Client: A target arginine meets two helices of my starting minibinder. What suits the surface around it?

The target, ribosomal-protein-alanine N-acetyltransferase from Chloroflexota: MTNTNLLFICRELKKSDIEQVSIIEEDAFPELFPQTQFEKELQRSQSTILVSKLNELNSKSSKLMPSSKNLYYKQGKTGWKKGDDFLTGFLTYWELFDEIHIMAIGVRREYTKLKIASLLLTECINKIIKKSFNKITLEVRKSNIPAIGLYTNFGFEIVGERKKFYPDNHENALIMSLSPILSEEYKYKIKEIQKTIESKSNSLFLD

The starting binder: MSNLAKALLEALRMGVEYARGDDKESGAKEFQRYLRKVLLLAEILASPAEKEEVERRAEEAEQEARKHPITRAVLDR

In silico complex, binder last:
């Protein structure tokens, strides 16, 4: 009911999603080696993997499917098969007793300007609020200005830096933290962010 | 040992499982990724006593992993 107006929705990863999510990871993080073993990650009790997908309950979402003339579709690069959900992104997080650590957020290249990362992060925050978690941490490449901007807009603050954290190019990591998320002030903030995501979804097909 | 330290050490065990199950470069790189992550999380989240315990256990895991030449080469990069 409340989700019928959204073009994209989130759910937890299923085993049938793993091919698509692995391709999304390869697309979002081409330098990552080895890729995440999502089947093993799914089995870990501390790990939750959220996916974003086209909402089949919204009649307009089918217009966002890749066409047969799309290069990714012709080259089989989506991992999507007819009859399956079409995934647009993922978010992996760990529960570390009373704190949350975000492991990764990846979005398909063609969907990067549709607030998919914001949707995934909002869903993560709402789920962990319901479980009474009050703090989230993450690390991000110092050069990843778009991701730093996203996290800053959600209220994350830089709390540290680790030199040469990323082994591929020895890039520094910024450590970012968000707390307290259980405060009424933050709950209001996340509701306002959610309204913005919903407004963007509704406006995509307006002229 | 606190519940946070227990959670961090369980995450380290996931990395150890990769190294033990596959001595190839892929498994060694996955161990290195988990080792770096766990040490980072201990630094930023743990009390001094929790951090010391996690670092001690990580050193033990690293020394055991370094008995394999491929893993040693990866960790030294």
């Amino acid at each position: 009911m409340t989700n019928t107006n959204l073009l994209f929705i989130c759910r937890e990863l299923k085993k049938s999603d793993i091919e698509q999510v692995s391709i999304i990871e390869e697309d979002a993080f081409p330098e990552l080696f080895p890729q995440t073993q999502f089947e093993k990650e799914l089995q870990r009790s501390q790990s939750t993997i959220l996916v974003s997908k086209l909402n089949e309950l919204n009649s307009k979402s089918s217009k966002l499917m890749p066409s047969s003339k799309n290069l990714y579709y012709k080259q089989g690069k989506t991992g999507w098969k007819k009859g399956d959900d079409f995934l647009t992104g993922f978010l992996t997080y760990w529960e570390l007793f009373d704190e949350i650590h975000i492991m990764a957020i990846g979005v398909r290249r063609e969907y990067t300007k549709l607030k998919i990362a914001s949707l995934l992060l909002t869903e993560c925050i709402n789920k962990i609020i319901k479980k009474s978690f009050n703090k989230i941490t993450l690390e991000v490449r110092k050069s990843n200005i778009p991701a730093i901007g996203l996290y800053t807009n959600f209220g994350f603050e830089i709390v540290g830096e680790r030199k040469k954290f990323y082994p591929d190019n020895h890039e520094n990591a910024l450590i970012m933290s968000l707390s307290p998320i259980l405060s009424e002030e933050y709950k209001y903030k996340i509701k306002e962010i959610q309204k913005t995501i919903e407004s963007k979804s509704n406006s995509l097909f307006l002229d | 040992m606190s519940n946070l330290a227990k959670a961090l050490l369980e995450a380290l065990r996931m990395g150890v499982e990769y190294a033990r199950g596959d001595d190839k470069e892929s498994g060694a790189k996955e161990f290195q990724r988990y080792l770096r992550k766990v040490l980072l999380l201990a630094e930023i989240l743990a009390s001094p006593a929790e951090k010391e315990e996690v670092e001690r256990r990580a050193e033990e895991a690293e020394q055991e992993a370094r008995k394999h030449p491929i893993t040693r080469a990866v960790l030294d990069r």

Consultant: That is Arg44, beside a strand surface carrying Trp94 and Leu96. Every structure and binding effect here is computed, not measured. Replaced residues are always the binder's, and their partners the target's.

Client: The first trial changes tyrosine 34 to phenylalanine and leucine 45 to lysine. Tyr34 hydrogen-bonds to Arg44 and rests on Trp94; Leu45 touches Glu99.

Consultant: Predicted affinity is far lower. Lys45 forms a salt bridge with Glu99, but Phe34 loses the Arg44 bond, and hydrogen bonds elsewhere disappear. Either replacement could be responsible.

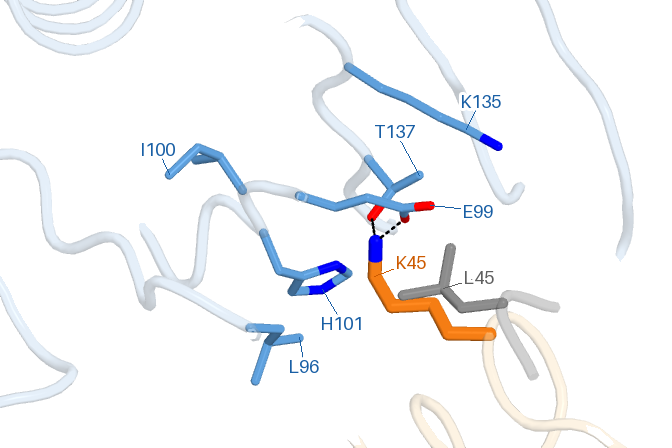
Leucine 45 to lysine near Glu99 and Thr137, with the old side chain gray, the new orange and target residues blue. These views use one predicted model apiece and draw its polar contacts as dashes; the description keeps to bonds found in a majority of the models.

Client: What about arginine 36 to alanine? Arg36 lies against Phe165 and Pro167 and hydrogen-bonds to the Phe165 backbone.

Consultant: It ranks far worse, with no reliable placement of the binder. The long side chain probably anchors it to that loop.

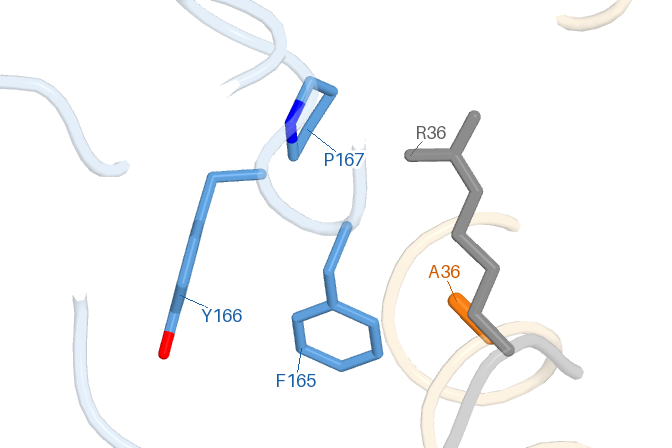
Arginine 36 to alanine beside Phe165, Tyr166 and Pro167.

Client: And asparagine 3 to glutamine, where Asn3 touches Phe97?

Consultant: Predicted affinity is essentially unchanged. Gln3 still touches Phe97, some contacts elsewhere fade, and the starting sequence stays.

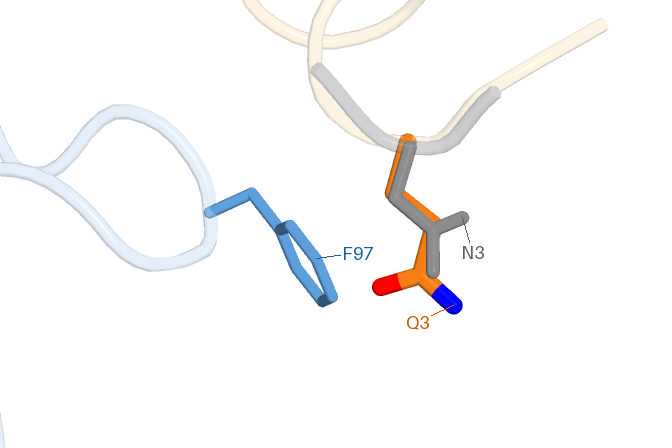
Asparagine 3 to glutamine beside Phe97.

Client: Next come methionine 14 to glutamine and serine 26 to alanine. Met14 leans on Arg44; Ser26 grazes Pro34.

Consultant: The pair is computed to be favorable and becomes the working design. Gln14 keeps the Arg44 contact and hydrogen-bonds to Gln46, while binder Glu17 gains a salt bridge with Arg44. Ala26 has no consistent partner. An amide plausibly suits this polar patch, though neither replacement is isolated.

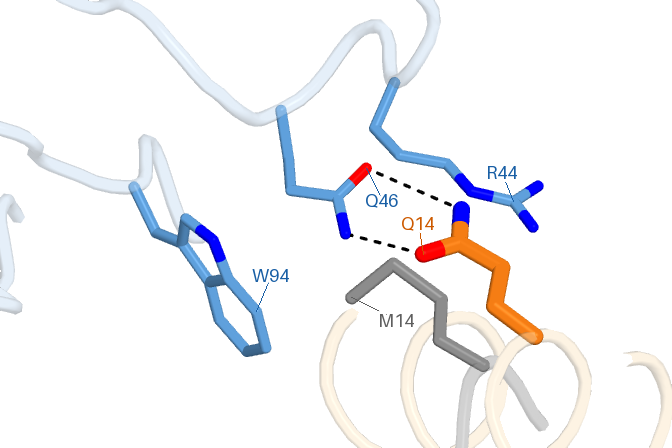
Methionine 14 to glutamine among Arg44, Gln46 and Trp94.

Client: Then glutamine 14 to glutamate, at that contact with Arg44 and Gln46?

Consultant: This is expected to be a much weaker binder. Glu14 pairs with Arg44, but the Gln46 bond and binder Glu17's salt bridge vanish. The acid may merely compete for Arg44 while lacking the amide's hydrogen-bond donor.

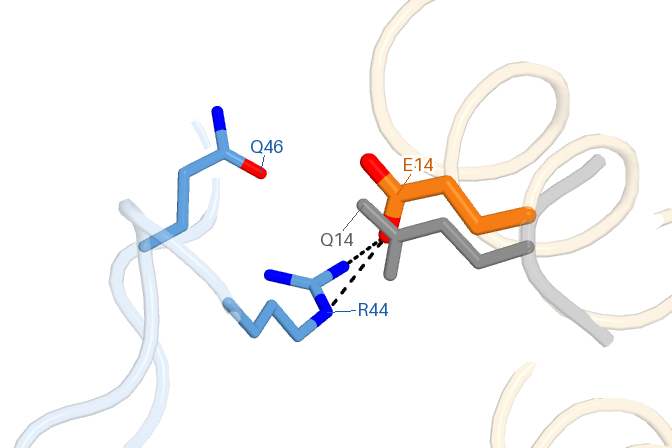
Glutamine 14 to glutamate near Arg44 and Gln46.

Client: How do asparagine 3 to phenylalanine and lysine 37 to histidine fare? Asn3 meets Phe97; Lys37 touches Met103 and forms a salt bridge with Glu139.

Consultant: They rank far worse, and the binder finds no dependable position. Shorter, mostly neutral histidine probably cannot supply that bridge, but Phe3 may also matter.

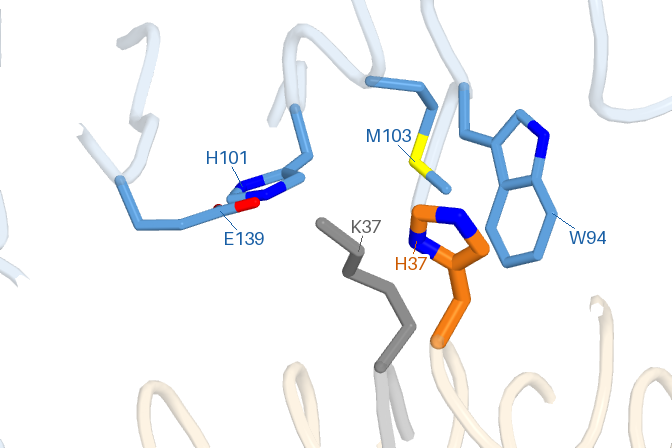
Lysine 37 to histidine amid Trp94, His101, Met103 and Glu139.

Client: Consider tyrosine 34 to phenylalanine with leucine 45 to glutamate. Tyr34 now hydrogen-bonds to Glu41 and rests on Trp94; Leu45 touches Glu99.

Consultant: The combination is computed to be strongly unfavorable. Phe34 loses its hydrogen bond, and Glu45 bonds to Thr137 but sits near like-charged Glu99. Since either charge at 45 fares badly alongside Phe34, the missing hydroxyl is a shared suspect, as is the missing leucine.

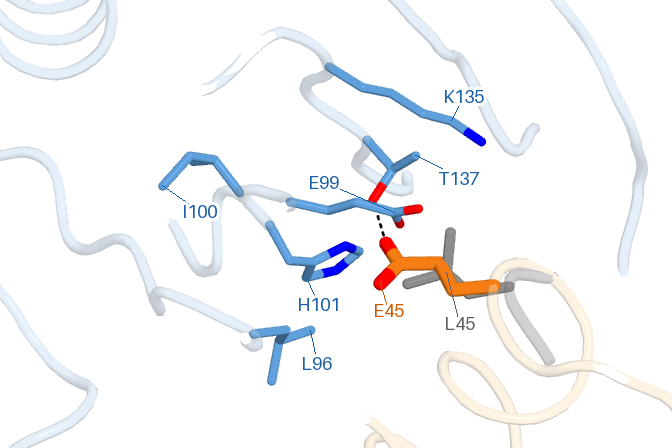
Leucine 45 to glutamate near Glu99, Lys135 and Thr137.

Client: What of leucine 8 to glycine? Leu8 lies against Leu96.

Consultant: It is predicted to bind worse. Gly8 makes no lasting contact, and binder Ala7 and Ala11 slip off Leu96 and Trp94, respectively. Glycine likely removes hydrophobic contact and loosens the helix.

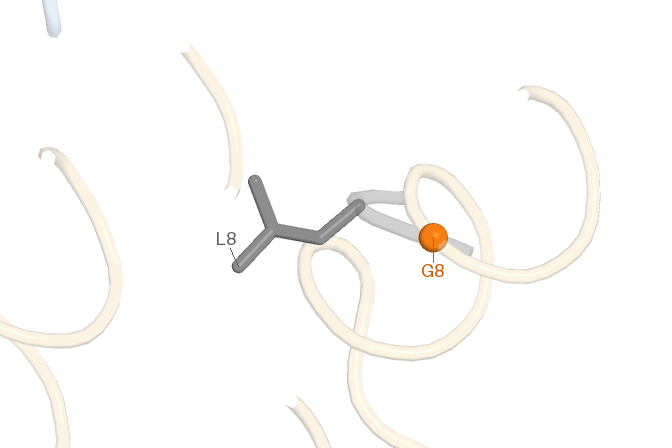
Leucine 8 to glycine, with the old binder laid onto the new pose and no target residue close enough to draw.

Client: And glutamate 10 to methionine with lysine 29 to glutamine? Glu10 has no regular partner; Lys29 lies along Phe33 and Pro34.

Consultant: Predicted affinity is much lower. Met10 only brushes Ser45, Gln29 keeps Pro34 but loses Phe33, and binder Glu17's salt bridge goes. Lysine's longer chain may cover that loop better, though the effects are entangled.

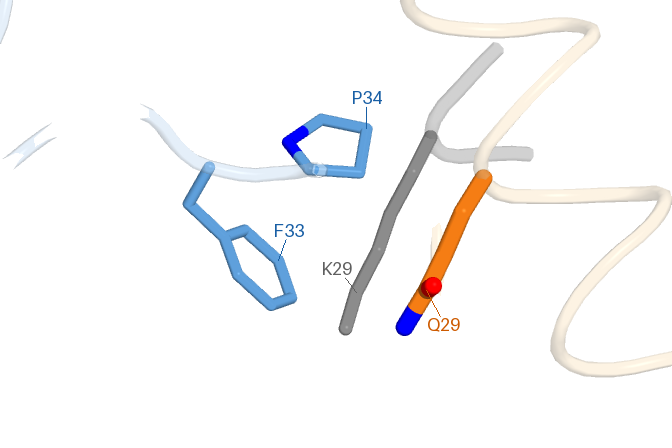
Lysine 29 to glutamine beside Phe33 and Pro34.

Client: Another trial combines asparagine 3 to isoleucine and arginine 36 to tyrosine. The old residues touch Phe97 and Pro167, respectively.

Consultant: It ranks far worse, without a trustworthy binding arrangement. That echoes the alanine result at 36, although Ile3 could contribute.

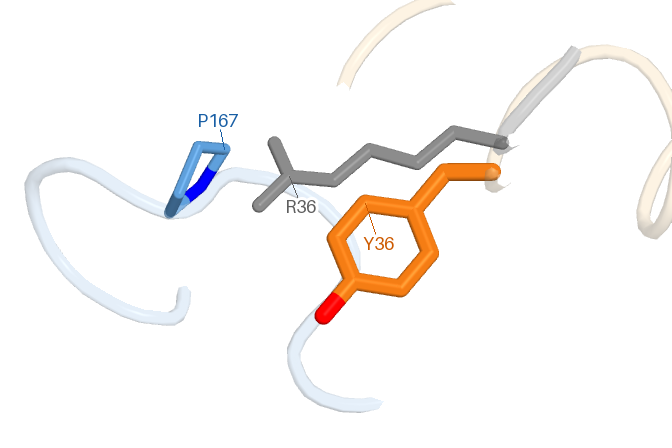
Arginine 36 to tyrosine beside Pro167.

Client: What does asparagine 3 to glutamine do in the current working design, where Asn3 still touches Phe97?

Consultant: This time it is predicted to bind better and is carried forward. Gln3 keeps the same partner, so the contacts do not explain the gain.

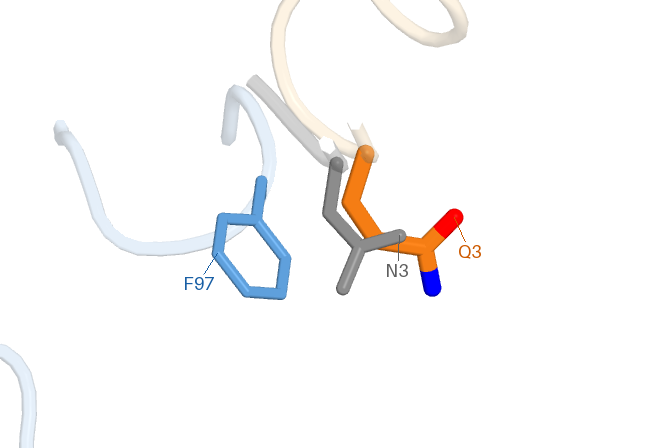
Asparagine 3 to glutamine next to Phe97.

Client: Now take tyrosine 18 to tryptophan, tyrosine 34 to leucine and leucine 45 to valine. Tyr18 touches Gln37 and Lys40 and hydrogen-bonds to Arg44. Tyr34 meets Glu41 and Trp94, and Leu45 meets Glu99.

Consultant: The result is expected to be a far weaker binder. Both tyrosines' hydrogen bonds go, Leu34 hardly reaches Trp94, and Val45 stays on Glu99. The binder's first helix also loses contacts with Leu96 and Gln46. The lost hydroxyls may matter, but no replacement is isolated.

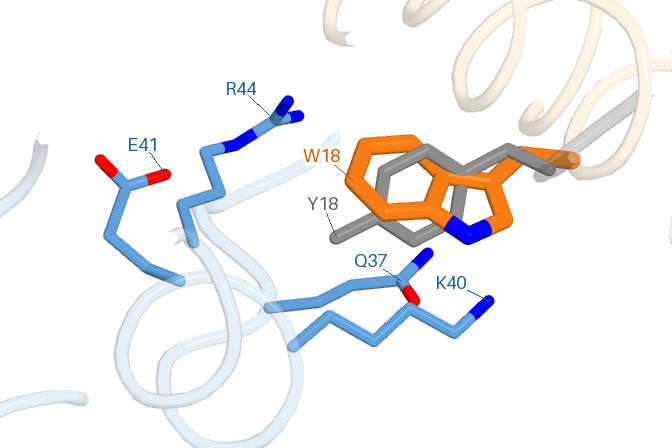
Tyrosine 18 to tryptophan among Gln37, Lys40, Glu41 and Arg44.

Client: And glutamate 43 to aspartate? Glu43 lies against Arg162 in a salt bridge.

Consultant: Predicted affinity is higher, and this becomes the working design. Asp43 retains the bridge, and binder Lys37 regains a hydrogen bond to His101. The shorter acid may let the helix seat more comfortably.

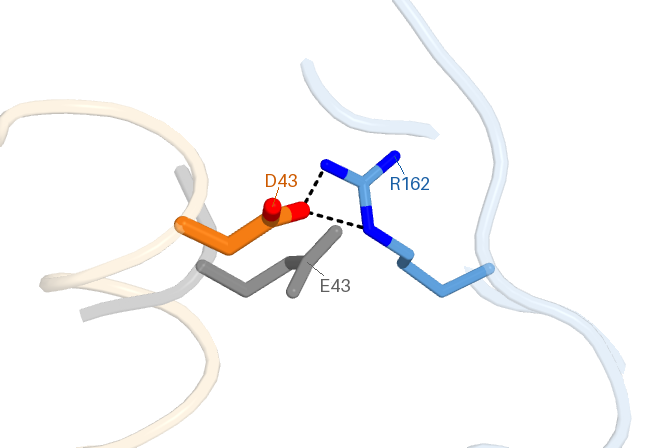
Glutamate 43 to aspartate facing Arg162.

Client: What about leucine 40 to phenylalanine? Leu40 nestles among Glu139, Arg162, Phe165 and Ile175.

Consultant: That is computed to be unfavorable. Phe40 keeps those neighbors, but binder Arg36, Lys37 and Leu45 lose contacts with Phe165, His101 and Glu99, respectively. The larger ring may nudge the helix outward.

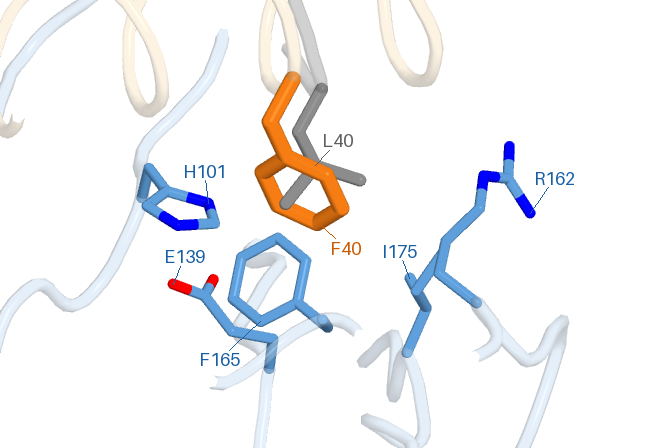
Leucine 40 to phenylalanine among Glu139, Arg162, Phe165 and Ile175.

Client: Suppose leucine 40 to phenylalanine, in that same pocket, joins alanine 7 to serine and tyrosine 18 to serine. Ala7 touches Leu96; Tyr18 meets Gln37, Lys40 and Arg44.

Consultant: It ranks about level, and the working design stays. Ser7 keeps Leu96, Ser18 still hydrogen-bonds to Arg44, and Phe40 no longer touches Arg162. One or both serines apparently offset the phenylalanine's cost.

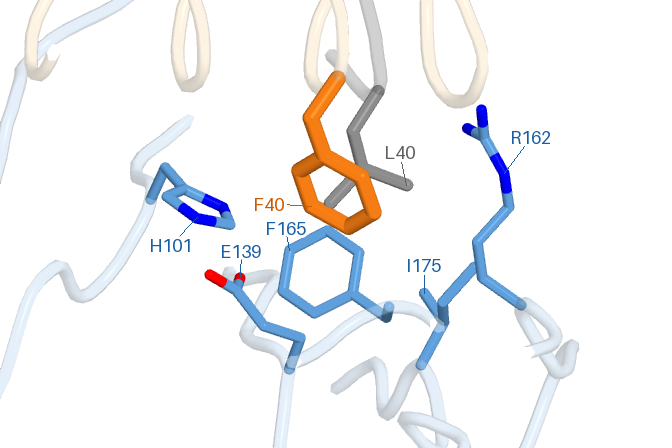
Leucine 40 to phenylalanine near His101, Glu139, Arg162, Phe165 and Ile175.

Client: How about alanine 11 to isoleucine, tyrosine 18 to serine and glutamine 32 to tyrosine? Ala11 touches Trp94, Tyr18 has those same partners, and Gln32 has no persistent one.

Consultant: This is expected to be a stronger binder and is kept. Ile11 reaches both Trp94 and Gln46, Ser18 preserves the Arg44 bond, and Tyr32 settles against Phe33 and Pro34. Added hydrophobic coverage may outweigh binder Glu30's approach to like-charged Glu41, but the credit cannot be divided.

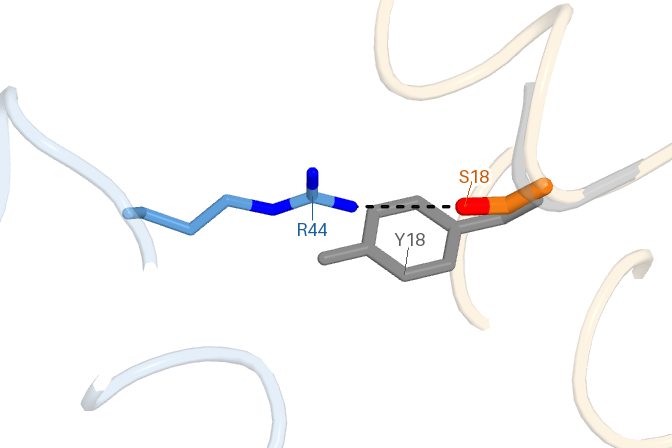
Tyrosine 18 to serine beside Arg44, with the old binder laid onto the new pose.

Client: Which design comes out best overall?

Consultant: That last one, which is predicted to bind far better than the start, with a confidently modelled interface. It carries Gln3, Ile11, Gln14, Ser18, Ala26, Tyr32 and Asp43.

Its sequence: MSQLAKALLEILRQGVESARGDDKEAGAKEFYRYLRKVLLLADILASPAEKEEVERRAEEAEQEARKHPITRAVLDR

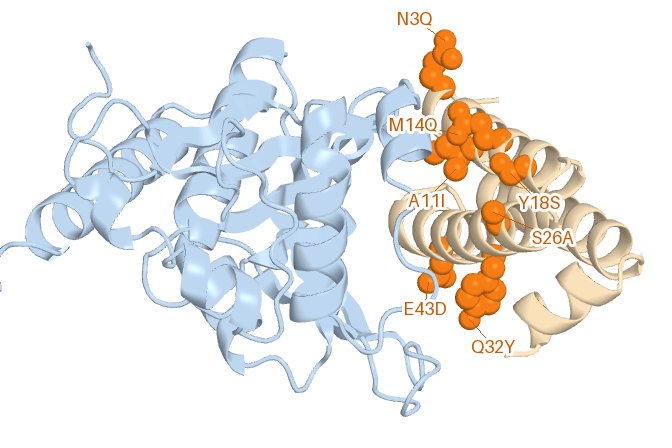
The final complex, with the target pale blue, the binder pale orange and side chains that differ from the start as orange spheres.

Client: So what does this target want?

Consultant: Around its Arg44 and Gln46, the predictions favor neutral hydrogen-bonding side chains: binder Gln14, Ser18 and Tyr34. Its Trp94 and Leu96 take hydrophobic cover from binder Leu4, Ala7, Ile11 and Leu41, while its Phe33 and Pro34 accommodate binder Lys29 and Tyr32.

The predictions also favor binder Arg36 against the Phe165 loop, Lys37 opposite Glu139, a short acid at 43 opposite Arg162, leucine at 40 and, depending on context, glutamine at 3. They argue against alanine at 36, glutamate at 14, glycine at 8 and phenylalanine alone at 40. Keeping binder Tyr34, Lys37 and Leu45 looks prudent, though their replacements appear only in combinations.